Side-chain replacements in a minibinder against an HK97 gp10 family phage protein

The target was a phage protein of the HK97 gp10 family, from an unclassified member of the Caudoviricetes, and the sequence used may be just one domain.

Target sequence: MAKFETSGLDKMMATLQDVDVLDEATIKEMMDAAGEILVAEIKKRVAQSGFATEDYVKSIKATKIKRNKYDEPYIQVTSVGKNKHGVRRATVLFVLNYGRRPEYGKISGTYFWTKGSKAAESQVDKELEDILTKKLKERGLL

The site combined an exposed strand with neighbouring helices and loops. The starting minibinder, 65 residues long, laid its own strand alongside the target's and set helices against the adjoining surface.

Starting binder: MKKLHILATQDFNAKEVLKLLGSKEALRSILEKFAKDNGLEVSPNLTVDEVIEQMEEHQERILSF

This is the structural model for those sequences.
């Protein structure tokens, strides 16, 4: 039986075990849905952060489906590209998430990325479970 | 056997972060917050360069699992 897991140690949002029972189309459907939820939630929190422009919000994307060294499918949600000063947007968001020199009276971290990815966890879990349940019922396995 | 993974790990480059922050002390502070957010302990005995190396090793492990 497939089981949904979330790893907080490596900032993995979700891990669904036993995906071998699913065809490639279903895996793609699940990964696309999870990516959309995660991107939307992080975009919302970046926009609410007060420090990021629309350029940074638009840069948040899910990667294509990749395979790890164990041939397991994965996607990453990250910020892509560089700003007008040639600095990676991901680096700027990293600094803004945790804070820029709060000990010197500068910007405190608002943890928008941390909170956004955390807020997405239950939504992703629910959506993946719904897709899996539907596919198993269609195949007569439930 | 096989698993499906969705990752939201933030990526960073320590040299680029240092350039944005302008000090190694500020870089250490942000990396300690990153470590706490990820459930990692940072020994107070480490130098800034050792903290950088530790955090970069962690990121590499996540991104190349």

All structures and binding changes here were computed predictions, and none was measured. Each design made replacements in the parent sequence, meaning the best binder up to that point, and was compared with it.

1. Swapping in Q10E, L31Y and F65Y gave a weaker predicted binder. Binder Gln10, just past the strand, had hydrogen-bonded to target Asn97. Glu stayed against the target's Phe94 and Trp113 but lost that bond, and a charge probably suited those rings poorly. The new tyrosines made little contact.

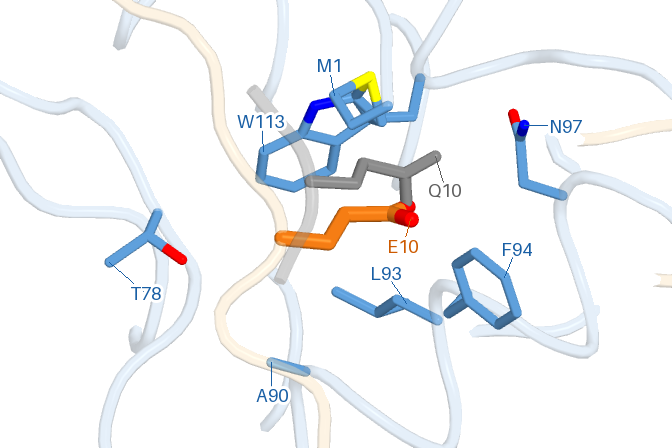
Q10E near target Phe94, Asn97 and Trp113, with the old side chain gray, the new one orange and target residues blue. Each close-up shows one of several predicted models, with close polar atoms joined by dashes; the description keeps to bonds found in a majority of the models.

2. L31P with K33I yielded a binder predicted to grip far less firmly. Binder Lys33 had lain against target Tyr98 and hydrogen-bonded to its backbone, whereas Ile touched target Tyr111 instead. Proline may also have distorted the binder's second helix, whose Ile30 lost contact with target Tyr98.

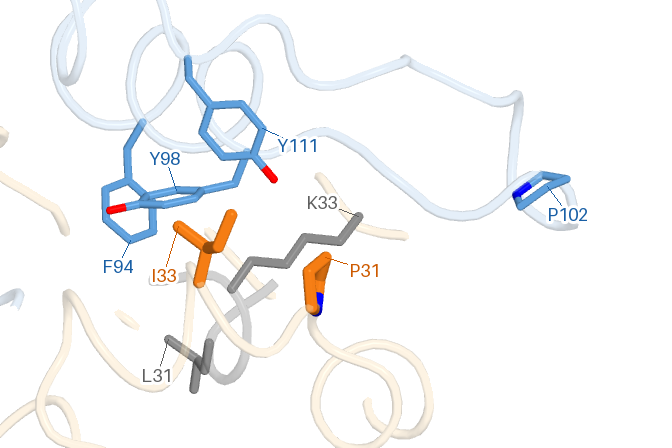
K33I and L31P with target Phe94, Tyr98 and Tyr111.

3. K2I plus L63P appeared detrimental to predicted binding. Binder Lys2, in the N-terminal loop, had formed a salt bridge with target Asp71. Ile, unable to pair with an acid, touched target Leu22, and the binder shifted. Position 63 was peripheral, though proline could have disturbed the third helix.

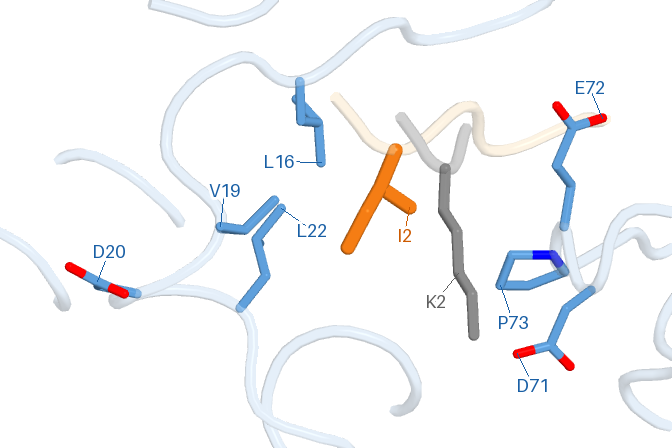
K2I with target Leu22, Asp71 and Glu72.

4. The K3R, H5F, Q10E variant lost predicted affinity. In the binder's strand, Phe5 kept the backbone pairing but lost the hydrogen bond from His5 to target Glu72. Yet binder Arg3 gained salt bridges to target Glu5 and Glu72, and binder Glu10 hydrogen-bonded to target Asn97 and Tyr98. The binder moved, and the contacts did not clearly explain the loss.

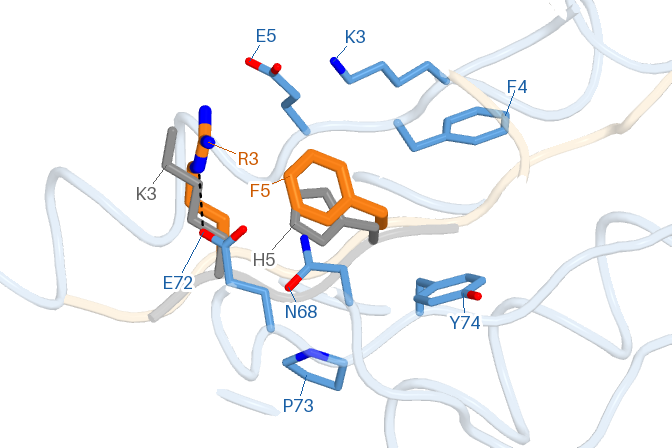
H5F and K3R with target Glu5, Glu72 and Tyr74.

5. With H5F, I6L and A8V, the binder ended up weaker in the model. These strand positions had lain against the target's Tyr74, Ile75 and Leu38, respectively. Afterwards the binder shifted, all three only grazed the target, and position 5 lost its backbone pairing. The new shapes together probably fitted the strand edge poorly.

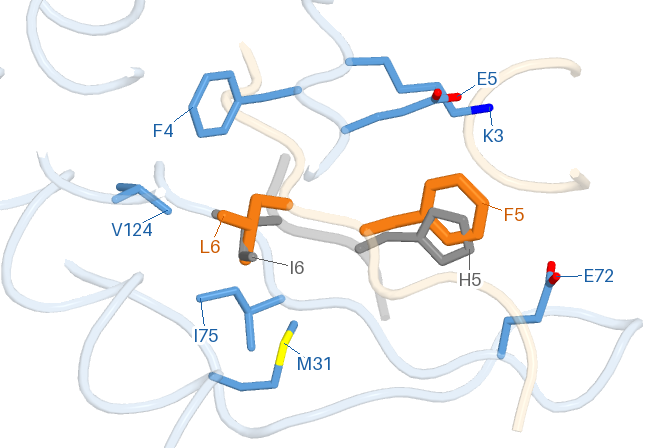
H5F and I6L with target Met31, Glu72 and Ile75.

6. Q54K with H58F produced a binder expected to grip about as firmly as the parent sequence, which was retained. Both lay in the third helix. Position 54 had no stable target contact either way, and Phe58 settled against target Leu9, which His had only brushed, to no evident benefit.

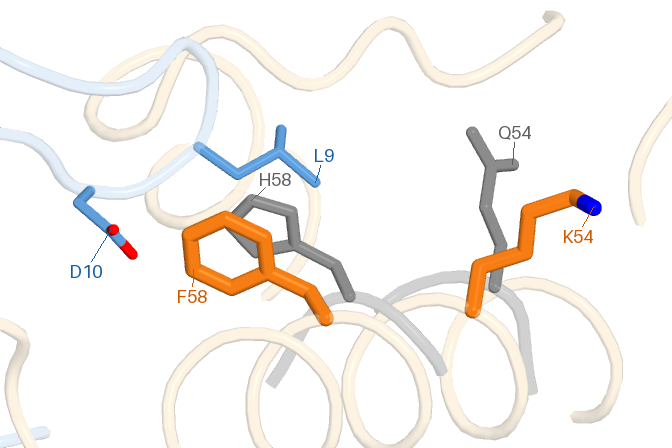
H58F and Q54K with target Leu9 and Asp10.

7. K2Y, F12Q and L20H together appeared severely detrimental to predicted binding. No reliable complex emerged, so the new contacts were unknown. Binder Phe12, in a loop, had touched target Phe94, and Leu20, in the first helix, had covered target Thr91, Val92 and Val95. Polar replacements plausibly suited that greasy surface badly, and the charge at position 2 was gone too.

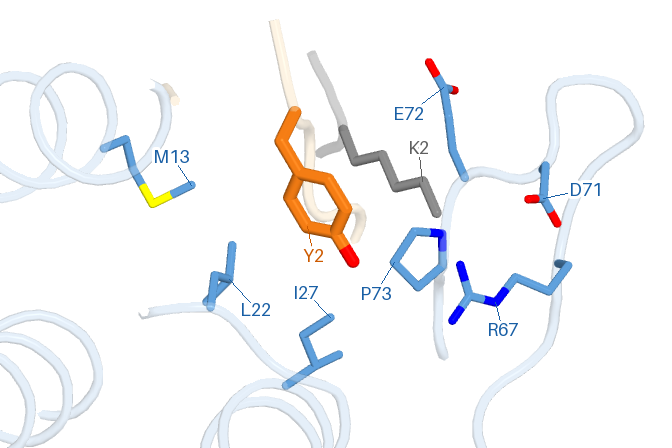
K2Y with target Leu22, Asp71 and Glu72.

8. The E16K, N38D variant dropped in computed affinity. Binder Glu16, in the first helix, had rested against target Arg88 and hydrogen-bonded to Thr91. Lys made no lasting contact, perhaps repelled by the arginine. At binder position 38, Asp lost the contact Asn had made with target Lys11.

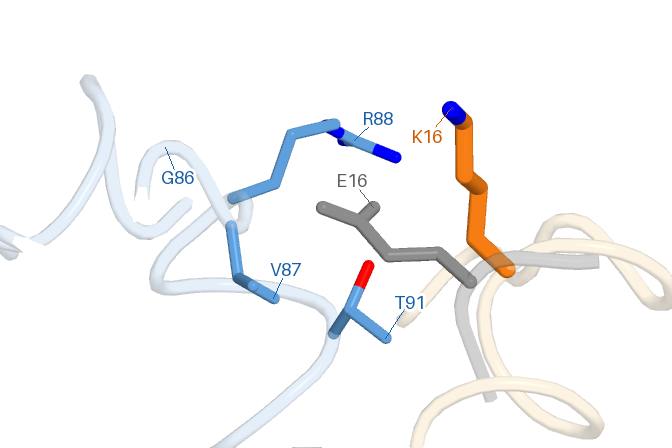
E16K with target Arg88 and Thr91.

9. Introducing E16M and F34D left a much weaker predicted binder, with no trustworthy placement on the target. Binder Phe34, in the second helix, had sat against target Phe94 and Tyr98, where a small, charged Asp would be costly to bury. Met16 also lacked the carboxylate that had bonded to target Thr91.

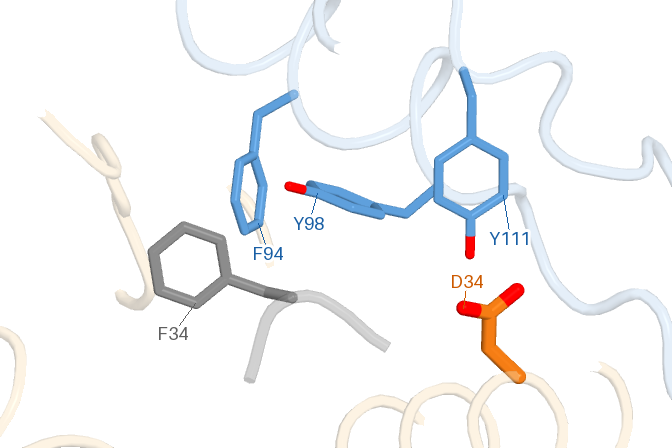
F34D, laid onto the parent's bound position, with target Phe94 and Tyr98.

10. A8G, E16Q and A26D yielded a far looser predicted grip. Gly8 lost the contacts binder Ala8 had made with target Met13 and Leu38, and may have loosened the strand. Binder Gln16 touched target Thr91 without the hydrogen bond. The binder shifted, and a new salt bridge from its Asp26 to target Arg101 did not rescue it.

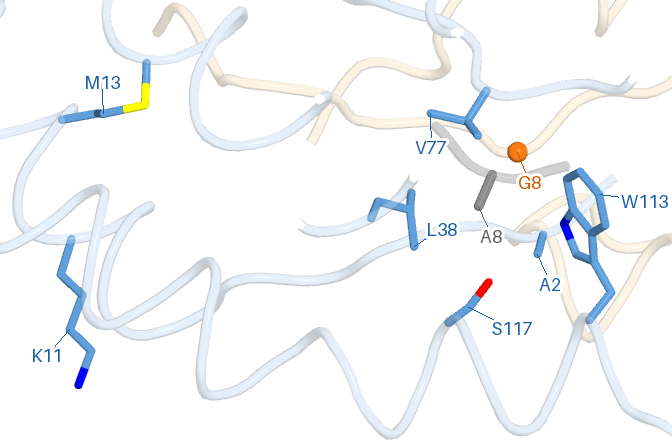
A8G with target Met13, Leu38 and Trp113.

11. K2L, N13G and L40F appeared to harm predicted binding. Binder Leu2 traded the salt bridge to target Asp71 for hydrophobic contacts with target Met13, Leu22, Ile27 and Pro73, and the binder moved. Its loop positions 13 and 40 contributed little contact before or after.

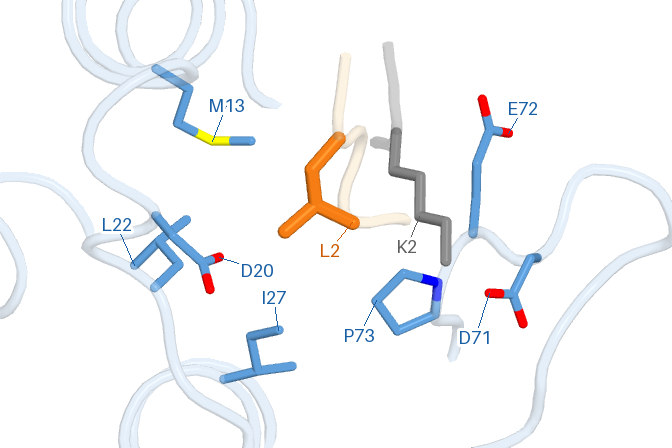
K2L with target Leu22, Ile27, Asp71 and Pro73.

12. The H5F, Q10F, A26D variant lost a great deal of predicted affinity. Binder Phe5 again gave up the hydrogen bond to target Glu72. Binder Phe10 reached target Leu93 but could not hydrogen-bond to Asn97, and its rigid ring may have fitted awkwardly. Binder Asp26 paired with target Arg101 but also approached the like-charged Glu103.

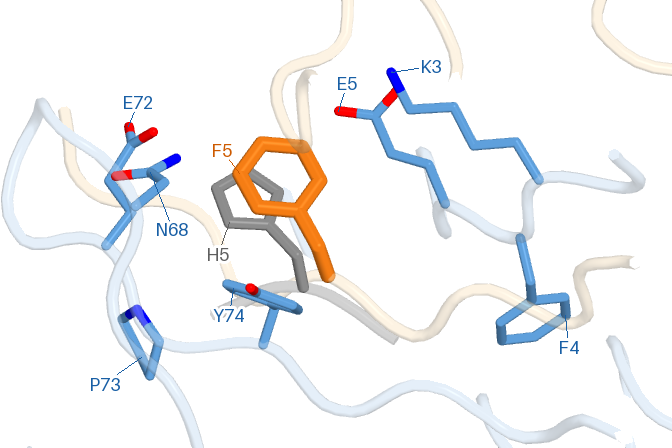
H5F with target Glu5, Glu72 and Tyr74.

13. Swapping in Q10M, L20I and F34H gave a stronger predicted binder, which became the parent sequence. Binder Met10 dropped the hydrogen bond to target Asn97 but nestled among Leu93, Phe94, Asn97, Tyr98 and Trp113, as a flexible, nonpolar chain might. Binder Ile20 kept contact with target Val92 and Val95, while binder His34 stayed against target Phe94 and Tyr98, adding a hydrogen bond to the latter. No replacement could be credited alone.

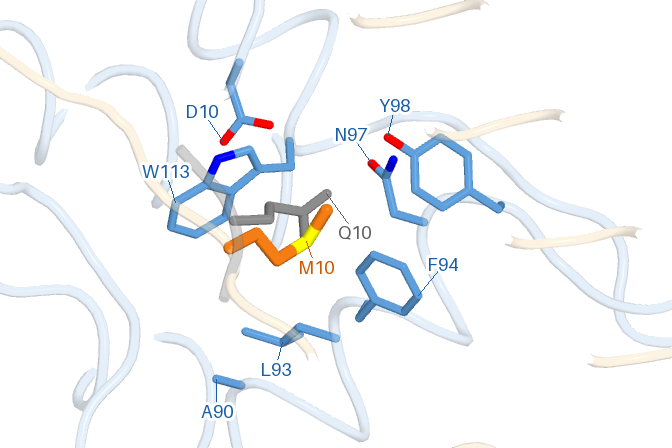
Q10M with target Leu93, Phe94, Tyr98 and Trp113.

14. K2Y with N13W yielded a binder modelled as gripping far less firmly. Binder Lys2 had only skimmed target Asp71 and Glu72 in this parent. Tyr lay against target Leu22, Ile27 and Pro73, and binder Trp13 against target Arg88. Meanwhile the binder's helices lost contacts with target Val92 and Val95, suggesting that the added bulk had unseated them.

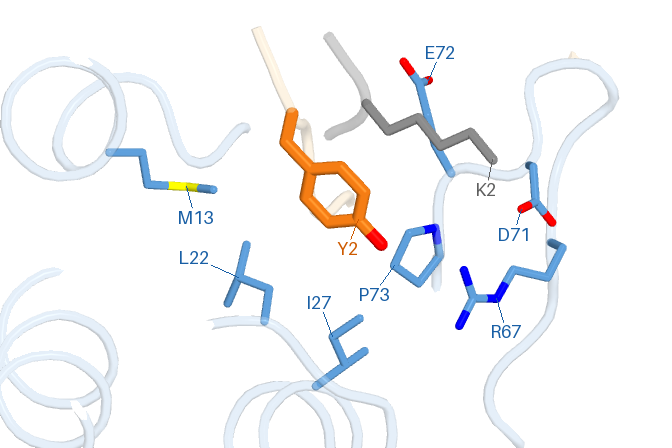
K2Y with target Leu22, Ile27 and Pro73.

15. H34F plus S64N appeared beneficial to predicted binding, and this design became the parent sequence. The restored binder Phe34 met target Phe94 and Tyr98 without histidine's hydrogen bond, perhaps because a nonpolar ring suited them better. Binder Asn64, in the third helix, just grazed target Lys69, where Ser had made no stable contact. The result suggested that His34 had not been needed for the earlier gain.

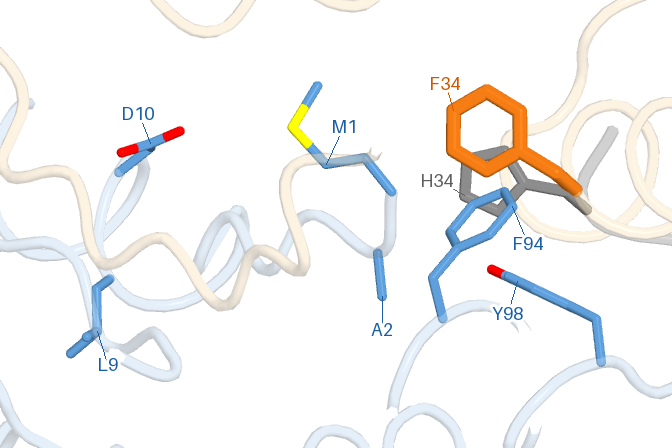
H34F with target Phe94 and Tyr98.

16. The L4F, H5Q, F12K variant fell sharply in predicted affinity, and no dependable complex was obtained. Binder Leu4 had fitted against target Met31 and Pro73, and binder His5 against target Glu72 and Tyr74. Reshaping both while putting a charge at position 12, beside target Phe94, probably disturbed the strand and the aromatic patch at once.

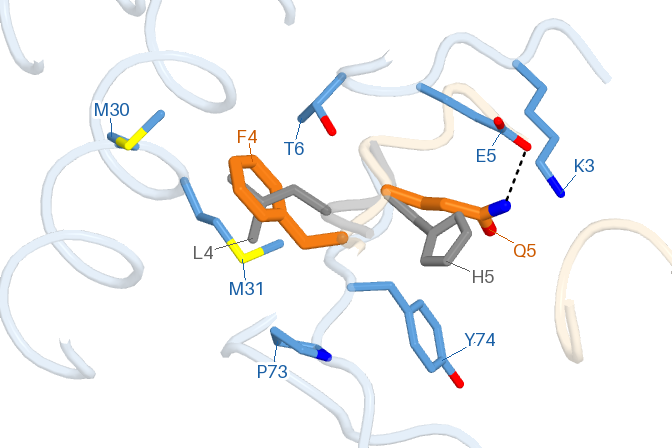
H5Q and L4F with target Met31, Pro73 and Tyr74.

The best overall was design 15, which carried Q10M, L20I and S64N relative to the start. It was predicted to bind better than the starting binder, with a confidently modelled interface.

Final binder: MKKLHILATMDFNAKEVLKILGSKEALRSILEKFAKDNGLEVSPNLTVDEVIEQMEEHQERILNF

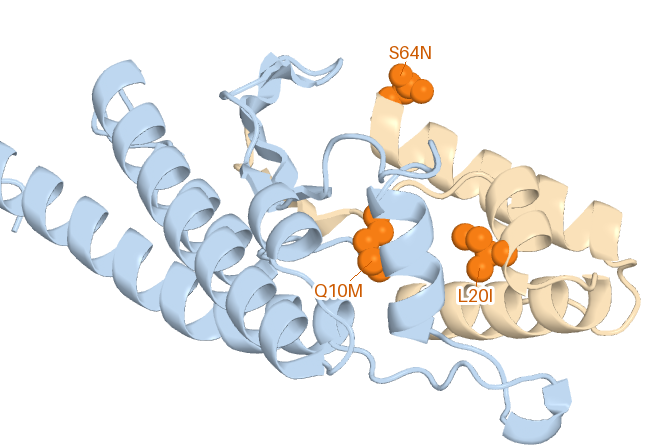
The final complex, with the target pale blue, the binder pale orange and side chains differing from the start as orange spheres.

What the predictions favored came down to two regions, though replacements were always tested in groups, so individual preferences remained inferences. The first was backbone pairing of binder His5, Leu7 and Thr9 with the target strand from Pro73 to Thr78. Histidine at position 5 also supplied a hydrogen bond to target Glu72, while binder Leu4, Ile6 and Ala8 added compact nonpolar contacts. Binder Lys2 offered a positive charge to target Asp71, and every design with a hydrophobic residue there fared worse.

The second was the target's helical face around Phe94, Val95 and Tyr98, with Trp113 alongside. It favored flexible, nonpolar Met at binder position 10, aromatic Phe at 12 and 34, and aliphatic side chains at 17, 20 and 30. Around its rim, binder Glu16, Lys33 and Asp37 provided hydrogen bonds to target Thr91, Tyr98 and Thr114.

The predictions argued against charges facing that aromatic patch, prolines in the helices, reshaping the strand's side chains and giving up Glu16. An extra salt bridge or hydrophobic contact at the edge was not enough when these central contacts suffered.